Designing a minibinder against a bacterial cytoplasmic protein

The target, a cytoplasmic protein from bacteria: MKYISQIMLFLFILLFLSNKSNAQDAVKVDPEHYKVEFENDQVRVLRITYGPGEKSVMHSHSEGVVVELTDGTTKMTFPDGTSKEMSSKAGDVGWAPAGKHQPENLSDKPFEVIQIELKTKKEN

The starting binder: MVEKMSDGDFLFFFKDYMALIYNTKKKKYVFLTLDDDPTKGSFKKYSSEDDLSGEEKELVKEVLH

A model of the two together, with the target as the first chain:
């Protein structure tokens, strides 16, 4: 029942340590939501689709441009455990910095985005 | 060569160091200029073809006209 405050703290610390994950490419870790539409030496273009209420696992992406194809609301959870709700309108185009996040479609409608990822270093 | 992609109201064109994202419904142009240094690329939005630069106009002529 109780007397678990120090045990809870210890288990909580263990959970944080085990949750130190490596960065993972979105297409590799969540291929059902992230599909490669086009790729050349300079860019990779992703078609990103989420059904209503669907969410991904934590993943990384390089910097680039996001083209919002649908109106919607998403929740972005970051590695530090904080989160942010973001709204979009179809036709919005914006810059997306490189980083890690875990997206969730908070809408009851499909969410769709084209993301143009820049290849920031020559890969050969 | 110009590589093309379309989706809904958008046309996407990729040529060398430049990408054009064209909104066919709103008639808006977004240009992305690529660079070896990712912090030096540029991202520009235009609402009129008259506002385009020389290289941007040439791409529009090639792919939309």
């Amino acid at each position: 029942m109780k007397y678990i405050s120090q045990i809870m703290l210890f288990l909580f610390i263990l959970l944080f340590l085990s949750n130190k994950s490596n960065a993972q490419d979105a297409v590799k870790v969540d291929p059902e939501h992230y599909k490669v539409e086009f790729e050349n030496d300079q860019v990779r273009v992703l078609r990103i689709t989420y059904g209503p209420g669907e969410k991904s696992v934590m993943h990384s992406h390089s910097e680039g441009v996001v083209v919002e194809l649908t109106d919607g609301t998403t929740k972005m959870t970051f590695p530090d455990g904080t989160s942010k709700e973001m709204s979009s309108k179809a036709g919005d185009v914006g810059w997306a910095p490189a980083g890690k996040h875990q997206p969730e479609n908070l809408s009851d409608k499909p969410f769709e985005v084209i993301q143009i990822e820049l290849k920031t270093k020559k890969e050969n | 060569m110009v590589e093309k992609m379309s989706d809904g109201d958008f046309l996407f064109f990729f040529k060398d160091y430049m990408a054009l994202i064209y909104n066919t419904k709103k008639k808006k142009y977004v240009f992305l200029t690529l660079d070896d240094d990712p912090t030096k690329g540029s991202f520009k939005k235009y609402s009129s073809e008259d506002d385009l630069s020389g290289e941007e106009k040439e791409l529009v002529k090639e792919v939309l006209h």

All structures and binding outcomes here are computed predictions, and none comes from an experiment.

Problem: Do Phe14→Val and Leu32→Val leave the starting binder's affinity intact?

Solution: No, predicted affinity drops sharply. Both positions lie in strands, Phe14 against target Phe38, Val43, Val45 and Ile116, and Leu32 against target Val65, Trp95 and Leu118. Valine may be too short to reach these hydrophobic patches, but the variant cannot be placed reliably, and neither change can be blamed alone.

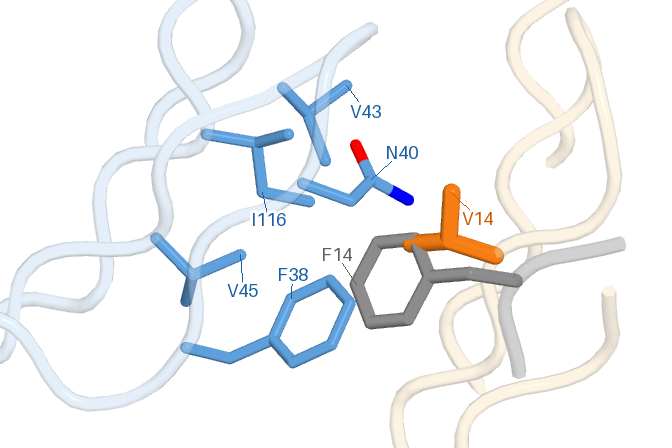
Phe14→Val beside target Phe38, Val43, Val45 and Ile116, with the old side chain gray, the new one orange and target residues blue. These views use one predicted model apiece and draw its polar contacts as dashes; some don't hold up in repeat predictions, and the text doesn't count them.

Problem: True or false: relative to the starting binder, Asp7→Ala with Gly41→Ala would favor binding.

Solution: True, by a large predicted margin, and this variant becomes the incumbent. In the first strand, Asp7 forms a salt bridge with target Arg47 but sits near the like charge of target Glu112. Ala7 instead rests on target Leu69 and Ile114, and binder Ser6 gains a backbone hydrogen bond to target Arg47. Ala41 adds only a graze of target Trp95 and Leu118. Trading repulsion for packing plausibly helps, though this step does not separate the changes.

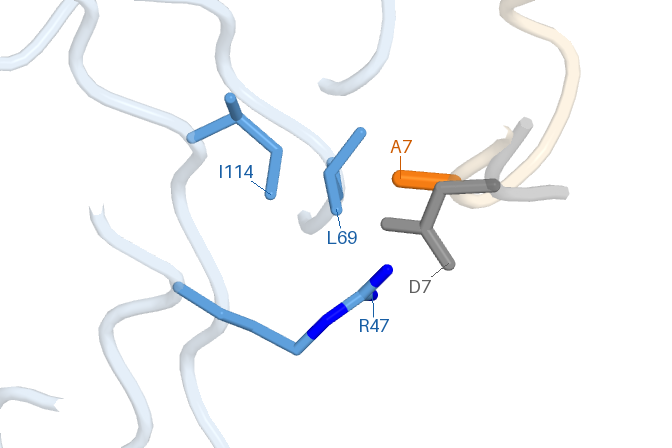
Asp7→Ala beside target Arg47, Leu69 and Ile114.

Problem: Evaluate Ile21→Tyr with Ala41→Leu: better binder, worse binder, or equivalent?

Solution: A far worse binder, as modelled. In the incumbent's third strand, Ile21 meets target Val67 and Ile116, while Ala41, in the fifth, skims the surface. Either larger side chain might crowd the interface, but there is no dependable structure to confirm it.

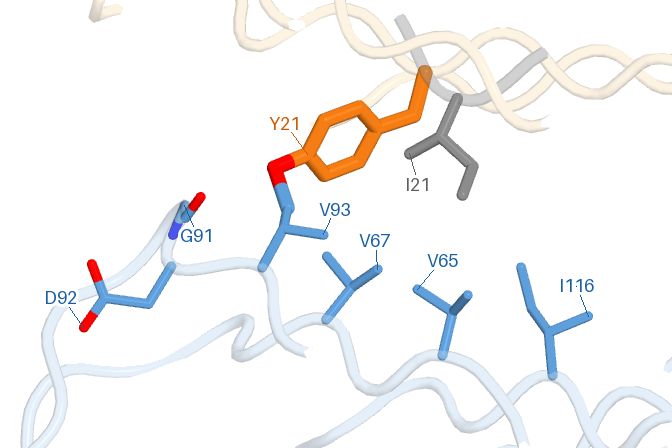
Ile21→Tyr beside target Val65, Val67, Val93 and Ile116.

Problem: Summarise the binding consequence of Ser6→Tyr with Ala7→Trp.

Solution: Reduced predicted binding. Tyr6 loses the backbone hydrogen bond to target Arg47. Trp7 leaves target Leu69 and covers target Glu37, Val45, Arg47 and Ile114, while binder Met5 shifts from much of that patch to target Phe38. The big ring seems to displace a neighbor more than it adds packing.

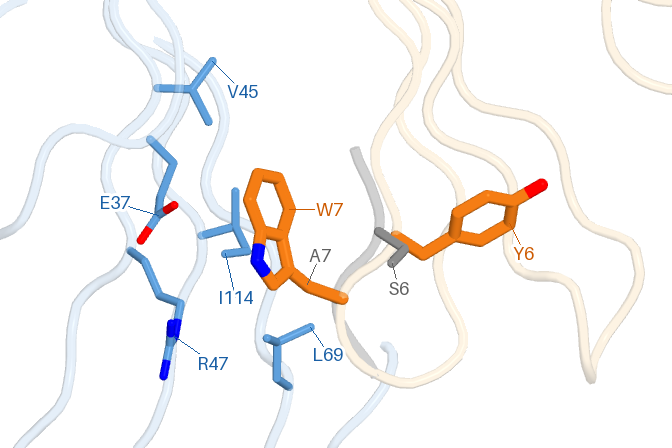
Ser6→Tyr and Ala7→Trp beside target Glu37, Val45, Arg47, Leu69 and Ile114.

Problem: If the incumbent acquires Pro38→Lys, which direction would binding move?

Solution: Upward, the prediction says, and the change is kept. The loop proline only brushes the target, whereas Lys38 hydrogen bonds to the backbone of target Asp41 and pairs its own backbone with that of target Lys121. Lysine offers a side-chain amine and a backbone NH, both absent in proline, which may explain the gain.

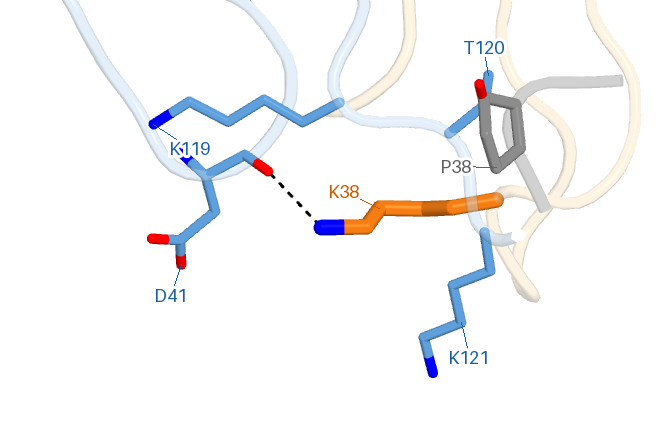
Pro38→Lys beside target Asp41 and Lys121, with the earlier binder overlaid on the new pose.

Problem: Would Ala7→Asp be a step backward for this binder?

Solution: Yes, predicted binding worsens greatly. Asp7 regains its salt bridge with target Arg47, but gives up target Leu69 and Ile114 and lies near the acidic target Glu37 and Glu112. Binder Ser6 and Lys38 also lose their hydrogen bonds to target Arg47 and Asp41, respectively. With position 7 isolated, the salt bridge appears not to repay its costs.

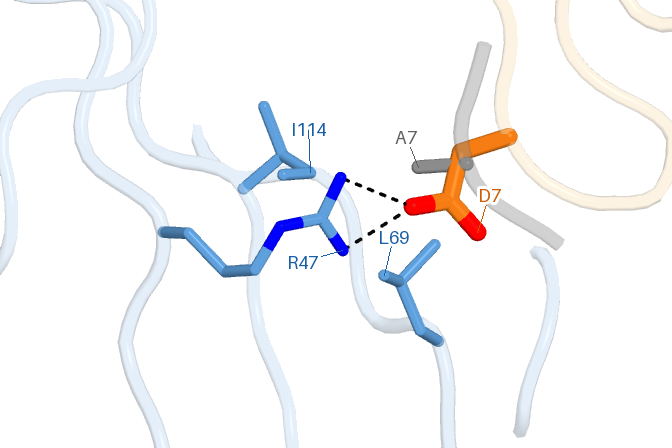
Ala7→Asp beside target Arg47, Leu69 and Ile114.

Problem: Does Phe14→Tyr leave the incumbent's affinity intact?

Solution: No, computed affinity falls steeply. The ring still meets target Phe38, Val43 and Val45, but no longer Ile116. Tyrosine adds only a hydroxyl, which suggests that this nonpolar pocket has no room or no partner for it.

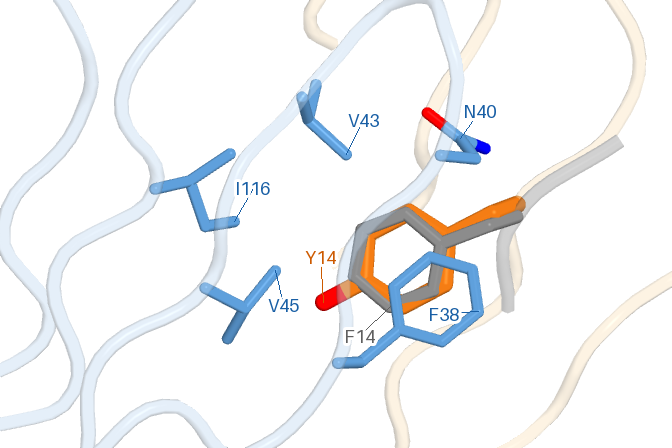
Phe14→Tyr beside target Phe38, Val43, Val45 and Ile116.

Problem: True or false: relative to the incumbent, Phe10→Glu would favor binding.

Solution: False; it is predicted to disfavor binding. From the second strand, Phe10 spreads over target Val67, Leu69, Gly91 and Val93. Glu10 reaches only Val67 of these, and binder Ser6 loses its hydrogen bond. A carboxylate is probably a poor cover for so greasy a surface.

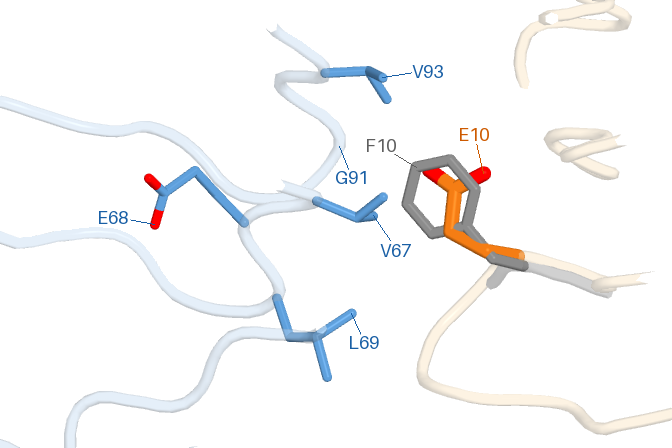
Phe10→Glu beside target Val67, Leu69, Gly91 and Val93.

Problem: Evaluate Glu3→Gln with Lys45→Glu: better binder, worse binder, or equivalent?

Solution: A worse binder, by prediction. Gln3 leans on target Phe38 as Glu3 does. In the fifth strand, Lys45 hydrogen bonds to the backbone of target Val93, a residue that Glu45 scarcely reaches. Losing that donor is the likelier cause, though neither change is tried alone.

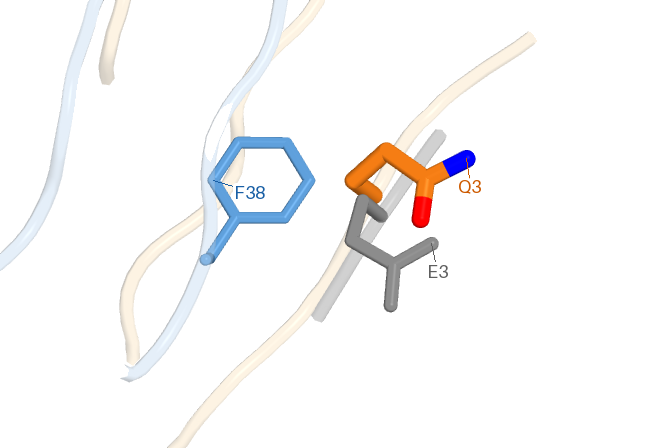
Glu3→Gln beside target Phe38.

Problem: Summarise the binding consequence of Phe43→Gln.

Solution: Greatly reduced binding is expected. Phe43, also in the fifth strand, lies across target Val65, Val93, Gly94 and Trp95, whereas Gln43 only grazes the valines. Binder Leu32 also loses target Leu118, and binder Lys38 its bond to target Asp41. The broad nonpolar ring may steady this whole side of the interface.

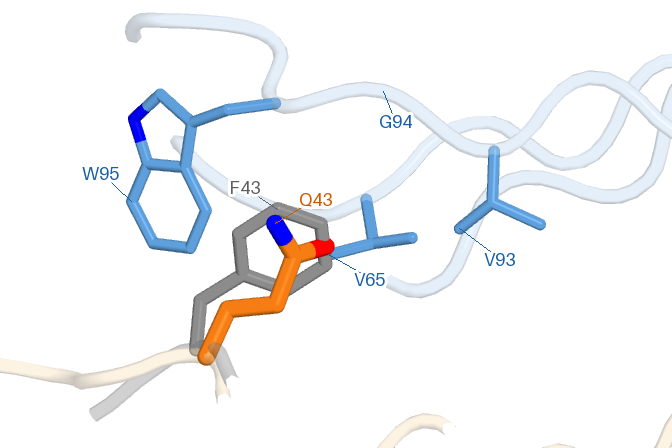
Phe43→Gln beside target Val65, Val93, Gly94 and Trp95.

Problem: If the incumbent acquires Phe12→Ile and Tyr17→Asn, which direction would binding move?

Solution: Probably nowhere; predicted binding stays about flat, and the incumbent stands. Phe12 presses on target Val67, Ile114 and Ile116, while Ile12 only brushes the isoleucines. In a binder loop, Asn17 retains little of Tyr17's contact with target Gln42. Binder Ile21 gains target Val93, but the contacts do not fully explain the tolerance.

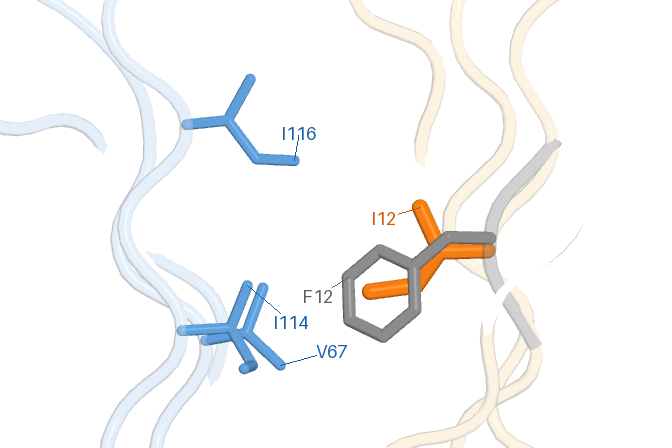
Phe12→Ile beside target Val67, Ile114 and Ile116.

Problem: Would Phe14→Tyr with Tyr17→Asn be a step backward?

Solution: Yes, modelled binding is far weaker. Tyr14 again misses target Ile116, and Asn17 hardly reaches target Gln42. Since Phe14→Tyr is very costly alone and Asn17 appears in a neutral variant, position 14 is the probable cause.

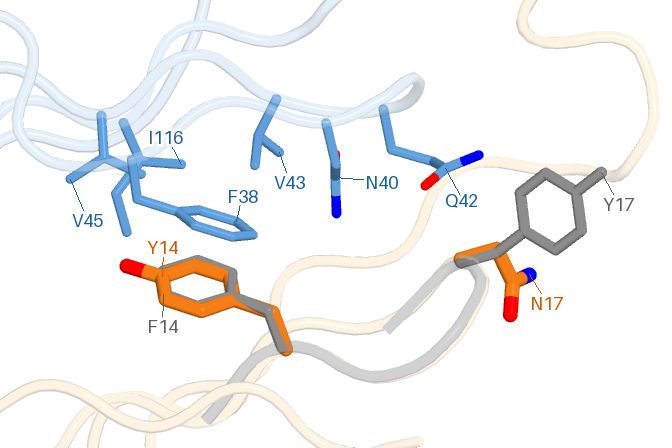
Phe14→Tyr and Tyr17→Asn beside target Phe38, Gln42, Val43, Val45 and Ile116.

Problem: Do Phe14→His and Thr39→Val leave the incumbent's affinity intact?

Solution: No, predicted affinity plunges. No trustworthy arrangement of the complex emerges, so the new contacts are unknown. Loop residue Thr39 only skims target Lys121, making a smaller, polar ring in the Phe14 pocket the stronger suspect, though an unproven one.

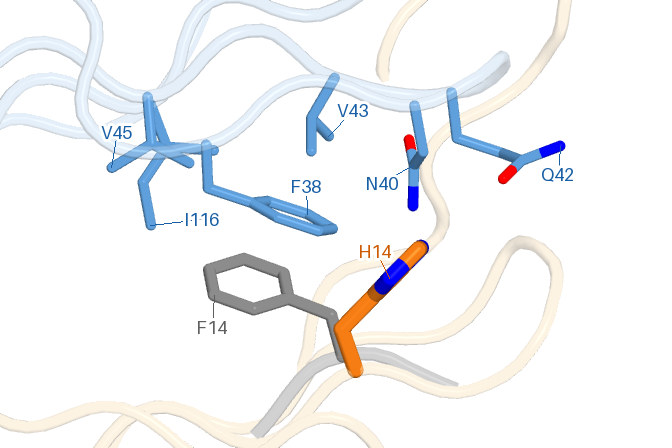
Phe14→His beside target Phe38, Val43, Val45 and Ile116, with the variant overlaid on the earlier design's pose.

Problem: True or false: relative to the incumbent, Ala7→Asp with Lys38→Gly would favor binding.

Solution: False; the pair strongly disfavors computed binding. Asp7 again pairs with target Arg47 near target Glu112, and binder Ser6 loses its hydrogen bond. Gly38 keeps the backbone bond with target Lys121 but loses the bond to target Asp41. Asp7 alone causes a large drop, so glycine's share is unclear.

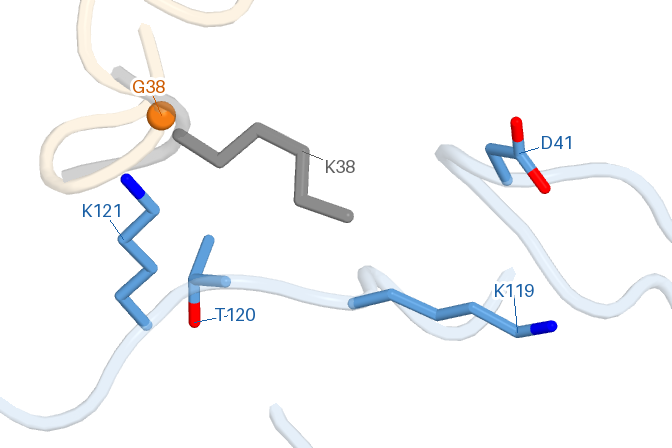
Lys38→Gly beside target Asp41 and Lys121.

Problem: Evaluate Glu3→Pro with Ala19→Thr: better binder, worse binder, or equivalent?

Solution: A better binder, as predicted, and both changes carry forward. Pro3 keeps the contact with target Phe38 and may stiffen its loop. In the third strand, Thr19 lightly meets target Val43 and Ile116, where alanine has no lasting contact. Binder Leu34 gains target Lys119 and Thr120, though neither change can take sole credit. Binder Phe14 loses target Ile116 here too, so that loss alone is unlikely to explain the Tyr14 results.

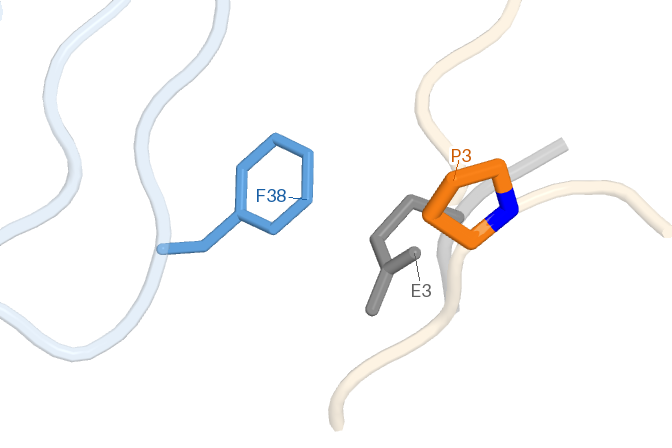
Glu3→Pro beside target Phe38.

Problem: Summarise the binding consequence of Phe10→Ile with Leu34→Val.

Solution: Much reduced predicted binding. Ile10 retains only target Val67. In the fourth strand, Leu34 reaches target Gln42, Leu118, Lys119 and Thr120, while Val34 just grazes the first two. Both replacements are hydrophobic, so size and shape seem to matter at one or both positions.

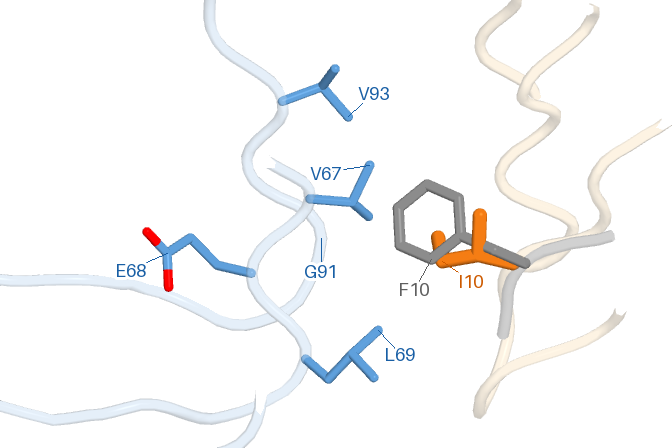
Phe10→Ile beside target Val67, Leu69, Gly91 and Val93.

The best design carries Glu3→Pro, Asp7→Ala, Ala19→Thr, Pro38→Lys and Gly41→Ala. It is predicted to bind far better than the starting binder, with a confidently modelled interface.

Its sequence: MVPKMSAGDFLFFFKDYMTLIYNTKKKKYVFLTLDDDKTKASFKKYSSEDDLSGEEKELVKEVLH

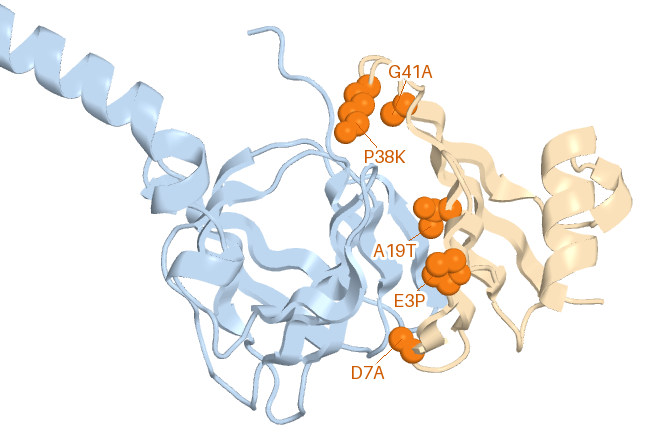
The final complex, with the target pale blue, the binder pale orange and side chains that differ from the start as orange spheres.

The predictions favor a binder whose strands lay nonpolar side chains across the target's hydrophobic strands. Phenylalanine is preferred at binder position 14, against target Phe38, Val43 and Val45; at 43, against target Val65 and Val93 through Trp95; and at 10, around target Val67 and Leu69. Binder Ile21, Leu32 and Leu34 look worth keeping, although each is varied only alongside another change. Binder positions 12 and 17 appear more forgiving.

Around this core, the predictions favor a small, uncharged alanine at binder position 7, lysines at 38 and probably 45 to hydrogen bond with the target's backbone, and Pro3 together with Thr19. They argue against aspartate at 7 despite its salt bridge, probably against bulk there too, and against polar replacements for the phenylalanines at 10, 14 and 43, even one as modest as tyrosine at 14.